Biochemist: What surface of the target does this nanobody cover?

Structural biologist: It covers a patch of helices, strands and loops on a predicted acetyltransferase from Rubritalea, where charged and aromatic side chains mingle. The structures and outcomes we discuss are computed predictions, plausible but unverified by measurement.

Biochemist: The target sequence is: MNKSSITETSDSCPLLHQRLQSYEAEFSPLTGKQPGPDGKYMLDVDLTLTENHLYLLEDTPIGFCIKGETDGHHDILEFYIQPELRSNGRGEQLAHEIFSRHKGPWQVRQIEGAHKARNFWRRAIHNYTGGLYSEEQLHDPYWGPVTRQRFTSL

The starting nanobody is: QVQLQESGGGLVQAGGSLRLSCAASRSLSDNWPLNWYRQPPGMQRELVATIKIGGITDYADSVKGRFTISRDRARNTVYLQMNSLKPEDTGVYYCNAARLGLFGYNIREYWGQGTQVTVSS

Structure prediction before any mutation:
């Protein structure tokens, strides 16, 4: 069994930055971002203002979670697992670790059409809470229809 | 730790003007659409104005022609210039940054703490 770990990192962690750069490069055709003269992409968030977690498999960064807060609730800003490794329950493992490290009120939200994300978060939250969560359909002035789960991590 | 900080609220007479400021982190100022919302007393928060990365703006019907959103990228600041103020413009004004996550399409947003605007008749 390959060893895995999920570690809260500093904002300057080289392995976190390595994984984030690959993420930004992967999505650059959609974002239109160009790398700077040093070949690096500007990140969307100030990592000094977030709680950052790195998923390592045998010291290789295969995923990350960037956690923030919205409306007095913990919330997910970014969540990523390498595509080749997603079907082995690693996404749920990462989600559960993050929920357990950040006690108190949580929410997770998905826009209309984000079916895979919504199914993943429903399953992860259901399994973490034993079904003790609420789900609402909301109309957001900016986003339109939104599905939101809320629960308390104990 | 805040990524957005509003200022410039206060008490103003009807017909007057006020300029709100939102200091944003460099990352949000460079990469995100930025918005102003307001929450009137006893009511739900409503979207007032949006400025997109490319500079395109949009406004709620109730403020069109009176309010102007603008972005000063050198100062990492977004402004809301509010002219011809009415008592119904009273409320807490919030700066907001909102974008979708690229992998999972999760909603990513930040909110400022809000600044009070009171328009007396």
């Amino acid at each position: 069994m390959n060893k895995s770990s999920i570690t809260e990192t500093s904002d300057s962690c080289p392995l976190l930055h390595q994984r984030l750069q690959s993420y930004e490069a992967e999505f650059s055709p959609l974002t239109g971002k160009q790398p700077g003269p040093d070949g690096k992409y500007m990140l969307d968030v100030d990592l000094t203002l977030t709680e950052n977690h790195l998923y390592l498999l045998e010291d290789t960064p295969i995923g990350f979670c960037i956690k923030g807060e919205t409306d007095g609730h913990h919330d997910i800003l970014e969540f990523y697992i390498q595509p080749e490794l997603r079907s082995n329950g690693r996404g749920e493992q990462l989600a559960h670790e993050i929920f357990s490290r950040h006690k108190g009120p949580w929410q997770v939200r998905q826009i209309e059409g984000a079916h895979k994300a919504r199914n993943f978060w429903r399953r992860a939250i259901h399994n973490y809470t034993g079904g003790l969560y609420s789900e609402e359909q909301l109309h957001d002035p900016y986003w339109g229809p939104v599905t939101r789960q809320r629960f308390t991590s104990l | 730790q805040v990524q957005l900080q509003e200022s410039g609220g206060g008490l103003v007479q009807a017909g007057g003007s006020l300029r709100l400021s939102c200091a944003a982190s460099r990352s949000l100022s460079d990469n995100w659409p930025l918005n102003w919302y307001r929450q009137p007393p006893g009511m739900q928060r409503e979207l007032v104005a949006t400025i997109k990365i490319g500079g395109i703006t949009d406004y709620a019907d109730s403020v069109k022609g009176r309010f102007t959103i603008s972005r000063d990228r050198a100062r990492n600041t977004v402004y809301l210039q509010m002219n011809s103020l009415k008592p119904e413009d009273t409320g807490v004004y919030y700066c907001n940054a909102a974008r979708l996550g690229l992998f999972g399409y999760n909603i990513r947003e930040y909110w400022g703490q809000g600044t009070q605007v009171t328009v007396s008749s």

Numbering is sequential along each chain, without an antibody scheme. The first candidate changes the binder's Ser27 to Tyr in the CDR1 loop and, in CDR3, Leu102 to His, Glu109 to Tyr and Tyr110 to Pro. Is that predicted to harm or help the complex?

Structural biologist: To harm it. Ser27 originally hydrogen-bonds to the target's backbone, Leu102 rests against target Tyr23 and Phe27, Glu109 pairs with target Arg109, and Tyr110 meets target Val45 and Leu77. The candidate cannot be placed reliably, so its contacts are unknown. The starting design remains the parent sequence, which we build on until something outperforms it.

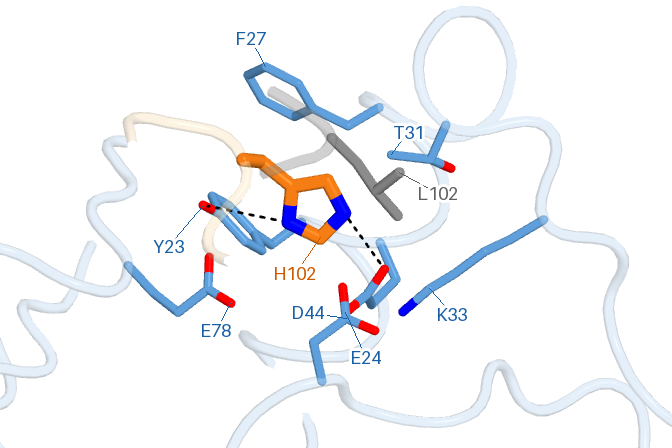
Leu102 to His near target Tyr23, Phe27 and Thr31, with the old side chain gray, the new one orange and target residues blue. Dashes in these pictures mark polar contacts in a single prediction; the text goes by what most predictions agree on, which may be fewer bonds.

Biochemist: Do Arg99 to Tyr, Leu100 to Val, Leu102 to Lys and Arg108 to Ile, all in CDR3, enhance predicted affinity?

Structural biologist: No, they diminish it. In the parent sequence, both arginines form salt bridges with target Asp44, Arg108 also reaches target Glu78, and Leu100 lies against target Ile111 and Trp143. Losing some of these may matter, but the new arrangement is uncertain and no substitution can be singled out.

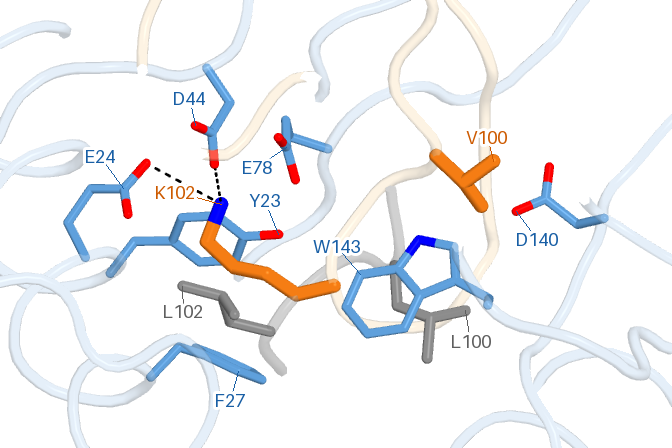
Leu102 to Lys and Leu100 to Val, with target Phe27, Asp44, Glu78 and Trp143.

Biochemist: Up, down or flat: where does predicted binding go with Leu102 to Phe, Gly104 to Leu, Asn106 to Asp and Ile107 to Thr in CDR3?

Structural biologist: Down. Gly104 and Asn106 only graze the target, whereas Ile107 nestles among target Ile111, Trp143 and Val146. Polar threonine may suit that greasy patch poorly, and phenylalanine may crowd Leu102's site, though no dependable structure emerges to check.

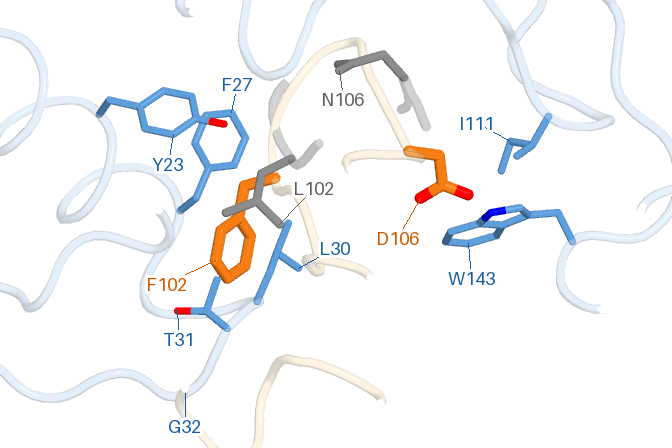
Leu102 to Phe and Asn106 to Asp, overlaid on the parent's pose, with target Tyr23, Phe27 and Trp143.

Biochemist: Are Asn31 to Ser in CDR1, Arg99 to Tyr, Leu102 to Lys and Arg108 to Tyr harmful or helpful?

Structural biologist: Helpful, by prediction, and this becomes the parent sequence. Lys102 keeps leucine's contacts with target Tyr23, Phe27 and Thr31 and adds salt bridges to target Glu24, Asp44 and Glu78, despite target Lys33 nearby. Lysine's hydrocarbon stem and charged tip plausibly suit this mixed site.

Tyr99 replaces a salt bridge with hydrogen bonds to target Asp44 and Glu78. Ser31 bonds to Asp44 too, where asparagine bonded to target Leu43's backbone. Tyr108 gives up arginine's salt bridges, lying against target Asp75 and Leu77 and bonding to target Glu69's backbone. The nanobody shifts, pairing its Arg26 with target Asp46 while shedding some Gln3 and Ser27 contacts. The substitutions at 99 and 102 also appear in an earlier losing candidate, so context seems to matter.

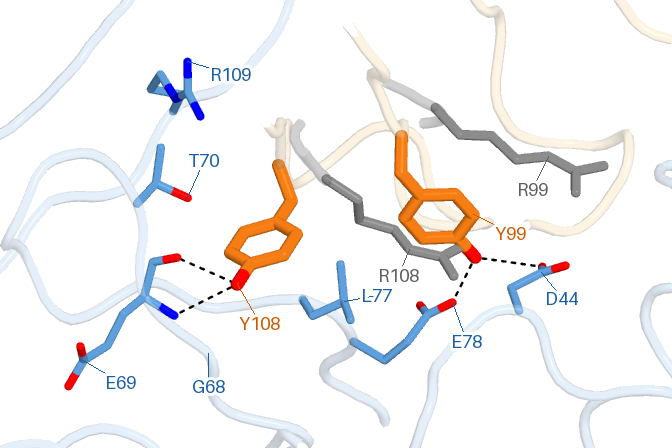
Arg108 to Tyr and Arg99 to Tyr, with target Asp44, Glu69, Leu77 and Glu78.

Biochemist: Do Gly101 to Lys and Ile107 to Pro in CDR3 enhance affinity over that parent sequence?

Structural biologist: No, predicted affinity is greatly diminished. Gly101 skims target Leu77 and Glu78, where lysine may lack room. Ile107 makes a backbone hydrogen bond to target Arg109, which proline, having no amide hydrogen, could disrupt. Both are inferences, since the candidate's placement is unresolved.

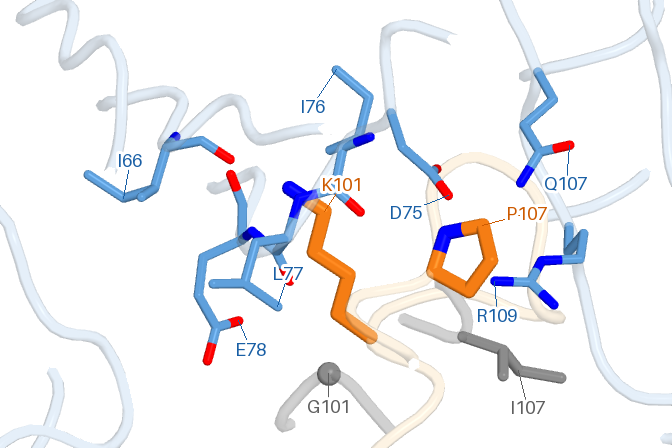
Ile107 to Pro and Gly101 to Lys, overlaid on the parent's pose, with target Leu77, Glu78 and Arg109.

Biochemist: Up, down or flat for Pro33 to Trp in CDR1, with Tyr99 to Lys, Leu100 to Phe and Tyr105 to Thr in CDR3?

Structural biologist: Predicted binding is far down. Tyr99's hydrogen-bonding hydroxyl goes, as does Tyr105's ring beside target Ala114. Large rings also arrive where Pro33 meets target Tyr142 and Leu100 meets target Trp143. Crowding is possible, but the new contacts are unknown.

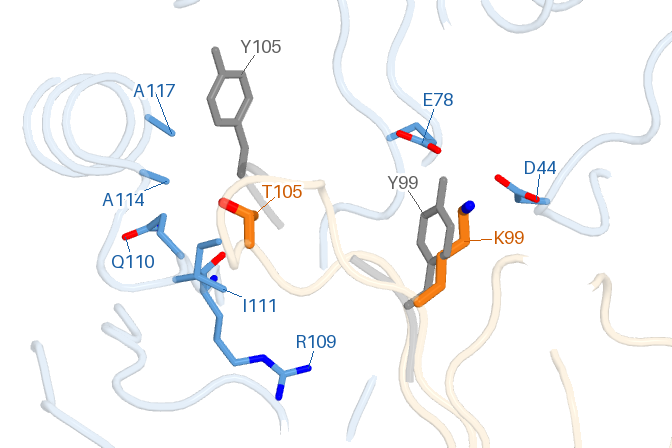
Tyr99 to Lys and Tyr105 to Thr, overlaid on the parent's pose, with target Asp44, Glu78 and Ala114.

Biochemist: Do Ala98 to Leu and Lys102 to Ile in CDR3 harm or help?

Structural biologist: They are predicted to do great harm. Isoleucine cannot make Lys102's salt bridges, and leucine may be too large where Ala98 meets target Trp143. Either could explain why no convincing complex emerges.

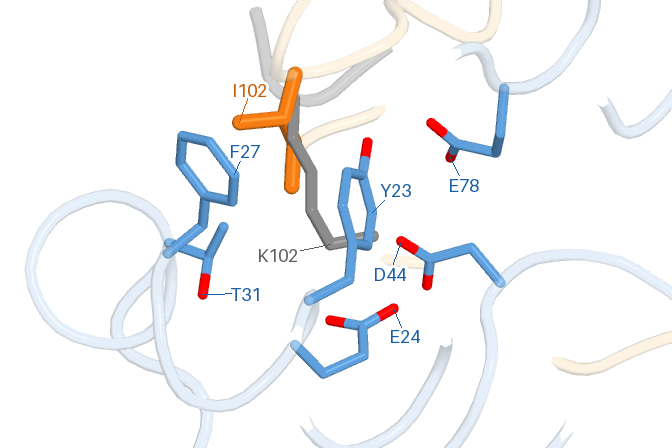
Lys102 to Ile, with target Glu24, Phe27, Asp44 and Glu78.

Biochemist: Does Tyr99 to Asp alone enhance affinity?

Structural biologist: No, expected affinity falls sharply. Tyrosine leans against target Asp44 and Glu78 and hydrogen-bonds to both. Aspartate's position is uncertain, but it removes the ring and probably brings a repelling negative charge toward those carboxylates.

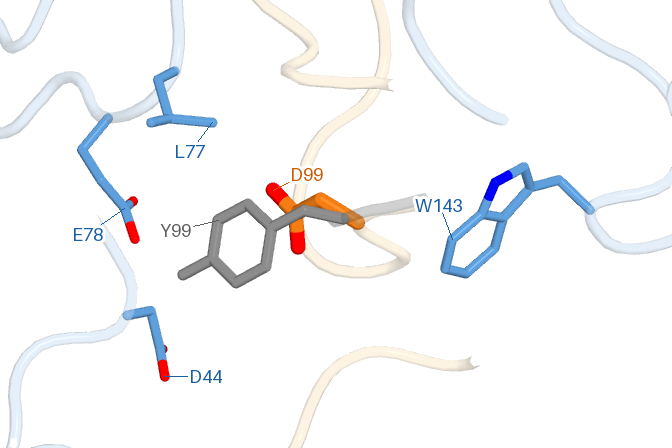
Tyr99 to Asp, overlaid on the parent's pose, with target Asp44 and Glu78.

Biochemist: Which way does binding move with Gly104 to Leu and Tyr108 to Ala?

Structural biologist: Far down, as computed. Alanine offers neither Tyr108's broad surface nor its hydroxyl. Gly104 scarcely contacts target Ala114, but glycine may permit a loop shape that leucine resists. Without a trustworthy structure, both explanations stay open.

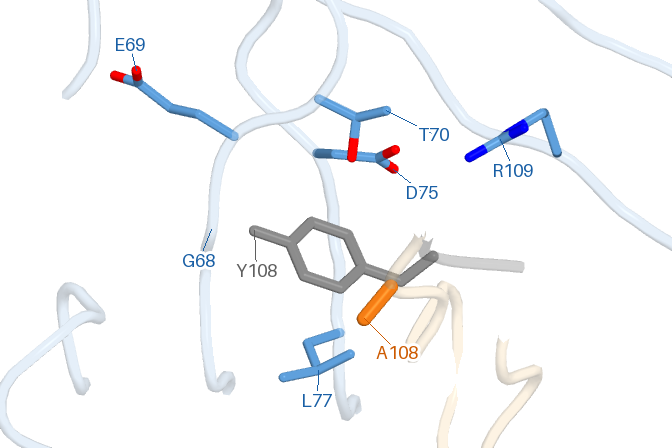
Tyr108 to Ala, overlaid on the parent's pose, with target Glu69, Asp75 and Leu77.

Biochemist: Are Phe103 to Glu and Ile107 to Arg in CDR3 harmful or helpful?

Structural biologist: Very harmful in the prediction. Phe103 brushes target Tyr23 and Phe27, and Ile107 occupies the hydrophobic patch beside target Arg109. The new geometry is unclear, but burying charges is costly, and arginine could repel Arg109.

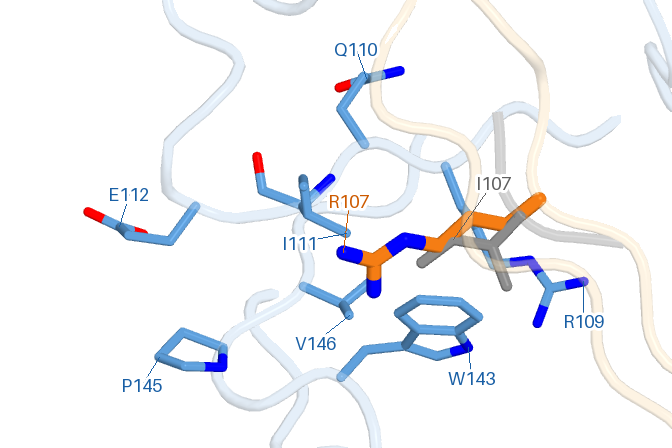
Ile107 to Arg, overlaid on the parent's pose, with target Arg109, Ile111 and Trp143.

Biochemist: Is affinity enhanced by Lys102 to Thr, Phe103 to Ile, Gly104 to Ile and Tyr108 to Ile?

Structural biologist: No, modelled affinity is much diminished. Lys102's charge and Tyr108's hydroxyl both disappear, and consecutive beta-branched residues may constrain the loop. The candidate finds no clear position on the target.

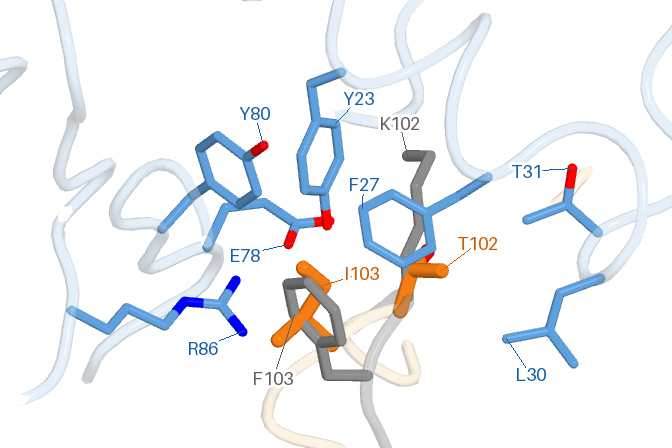
Lys102 to Thr and Phe103 to Ile, with target Tyr23, Phe27, Glu78 and Tyr80.

Biochemist: Up, down or flat for Ile53 to Arg in CDR2?

Structural biologist: Predicted binding is far up, making this the parent sequence. Isoleucine hardly reaches target Thr31, whereas the longer arginine rests against it and hydrogen-bonds to its backbone, probably securing this edge of the interface. Elsewhere, binder Ser31 settles against target Asp44, and binder Ala98 gains contact with target Tyr142 as binder Lys52 loses it.

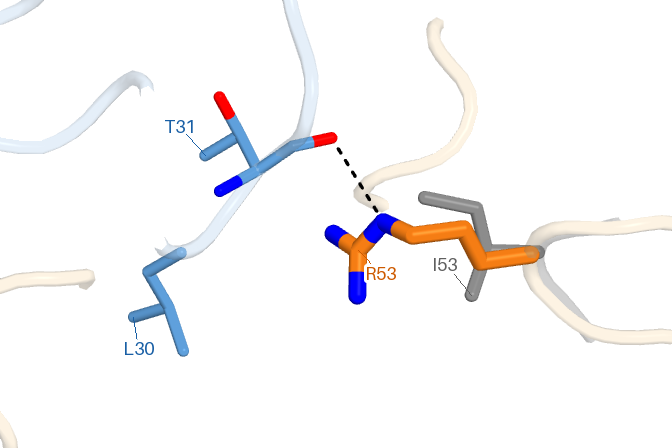
Ile53 to Arg, with target Leu30 and Thr31.

Biochemist: Is Tyr108 to Arg, restoring the starting residue, harmful or helpful?

Structural biologist: Strongly harmful, by prediction. Tyrosine lies along target Gly68, Glu69, Asp75 and Leu77, while the arginine candidate cannot be positioned with confidence. Arginine's former partners, target Asp44 and Glu78, now engage binder Tyr99 and Lys102, so its old role may be taken.

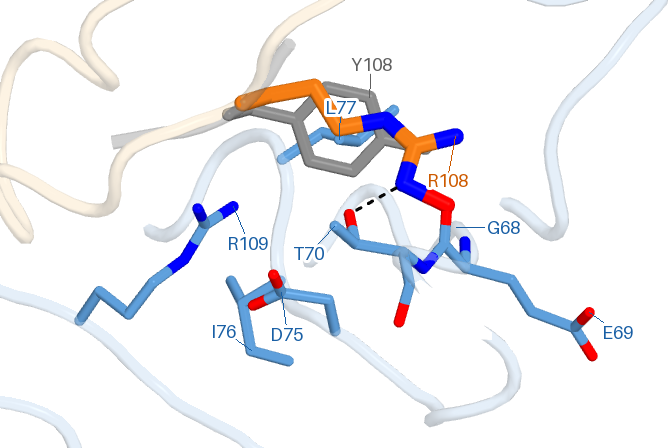
Tyr108 to Arg, with target Glu69, Asp75, Leu77 and Arg109.

Biochemist: Does Tyr105 to Lys together with Tyr108 to Arg enhance affinity?

Structural biologist: No, computed affinity drops steeply. Tyr105 makes only glancing contact around target Arg109 and Ile111, and the new contacts are unresolved. The substitution at 108 is very damaging alone, so this says little about lysine at 105.

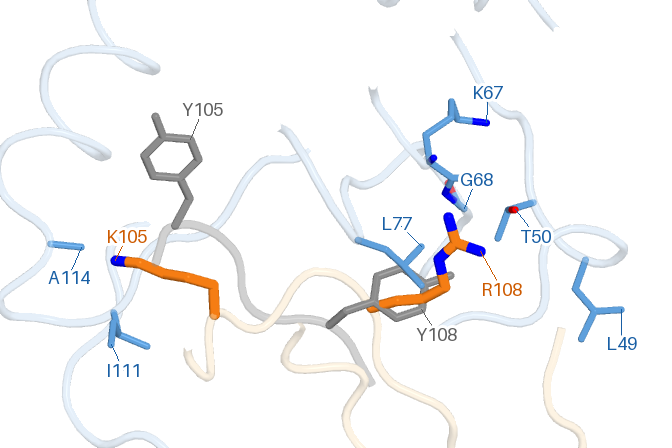
Tyr108 to Arg and Tyr105 to Lys, overlaid on the parent's pose, with target Leu77, Ile111 and Ala114.

Biochemist: Where does binding go with Arg53 to Tyr and Asn106 to Leu?

Structural biologist: Far down in the prediction. Tyrosine may fail to reproduce Arg53's bond to target Thr31's backbone, and leucine changes the residue lying against target Ile76. No reliable arrangement emerges to separate the effects.

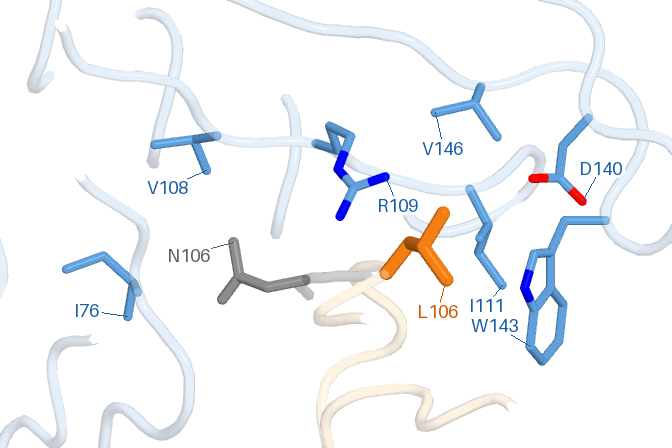
Asn106 to Leu, with target Ile76, Val108 and Arg109.

Biochemist: Are Lys102 to Arg and Tyr108 to Leu harmful or helpful?

Structural biologist: Severely harmful, as modelled. Arginine keeps the positive charge, but its broader tip may not fit where lysine meets target Glu24, Asp44 and Glu78. Leucine's side chain cannot replace Tyr108's hydrogen bond to target Glu69's backbone. The complex is too uncertain to show which matters more.

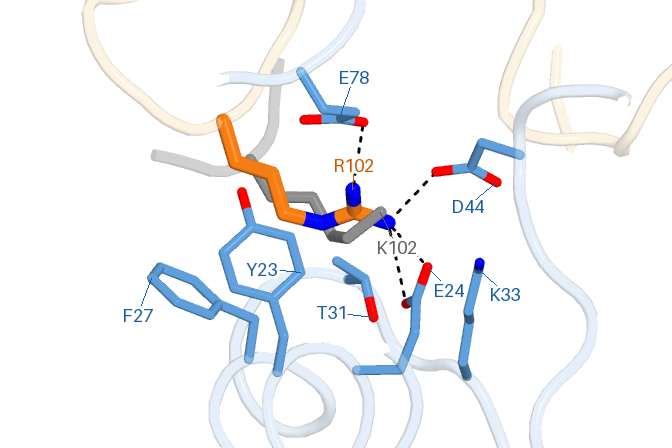
Lys102 to Arg, with target Glu24, Phe27, Asp44 and Glu78.

Biochemist: Do Tyr105 to Arg and Tyr108 to Ser enhance affinity over the parent sequence?

Structural biologist: Yes, predicted affinity is enhanced, and both are kept. Ser108 trades tyrosine's contacts with target Gly68 and Glu69 for hydrogen bonds to target Thr70 and Asp75, while still touching target Leu77. Arg105 rests against target Ala114, replacing tyrosine's glancing contacts. Binder Glu109 gains a backbone hydrogen bond to target Thr70, and binder Tyr99 reaches target Leu77. A small hydroxyl side chain may let the loop settle closer, although neither substitution is tested alone.

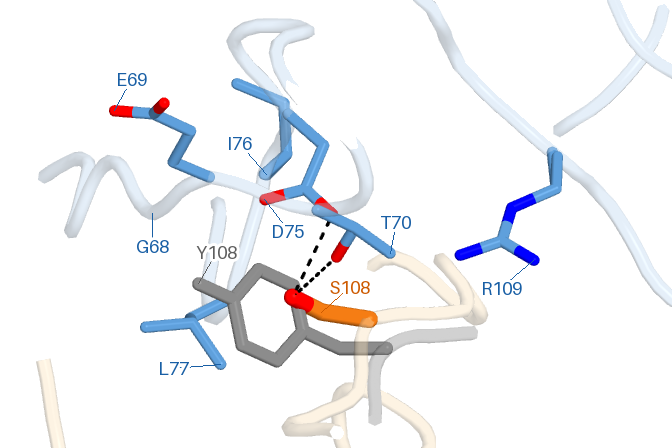
Tyr108 to Ser, with target Glu69, Thr70, Asp75 and Leu77.

Biochemist: Which design is best overall?

Structural biologist: That last candidate, which is predicted to bind far better than the start and has a confidently modelled interface. It carries Asn31 to Ser, Ile53 to Arg, Arg99 to Tyr, Leu102 to Lys, Tyr105 to Arg and Arg108 to Ser.

Its sequence is: QVQLQESGGGLVQAGGSLRLSCAASRSLSDSWPLNWYRQPPGMQRELVATIKRGGITDYADSVKGRFTISRDRARNTVYLQMNSLKPEDTGVYYCNAAYLGKFGRNISEYWGQGTQVTVSS

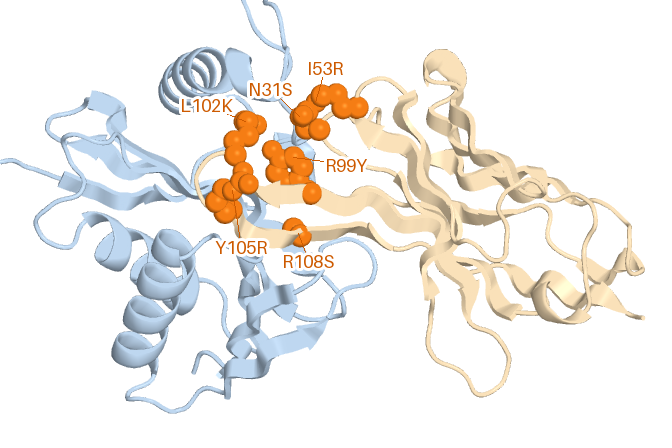
The whole final complex, with the target pale blue, the binder pale orange and the side chains that differ from the start as orange spheres.

Biochemist: So what does this target want from a binder?

Structural biologist: The predictions favor a CDR3 that serves both acidic and hydrophobic patches. Around target Glu24, Asp44 and Glu78, that means lysine at binder position 102, supported by hydroxyls at 99 and 31. Against target Ile111, Tyr142, Trp143 and Val146, they favor keeping the binder's nonpolar Ala98, Leu100 and Ile107. Position 108 does best with a hydroxyl, from serine or tyrosine, and arginine at 53, reaching target Thr31's backbone, is the clearest single gain.

They argue against aspartate at 99, and against arginine at 108 once Tyr99 and Lys102 are present. More tentatively, since these substitutions come in groups, they disfavor replacing Lys102, adding bulk at 98, 101 or 104, and putting a charge, a polar side chain or proline at 107.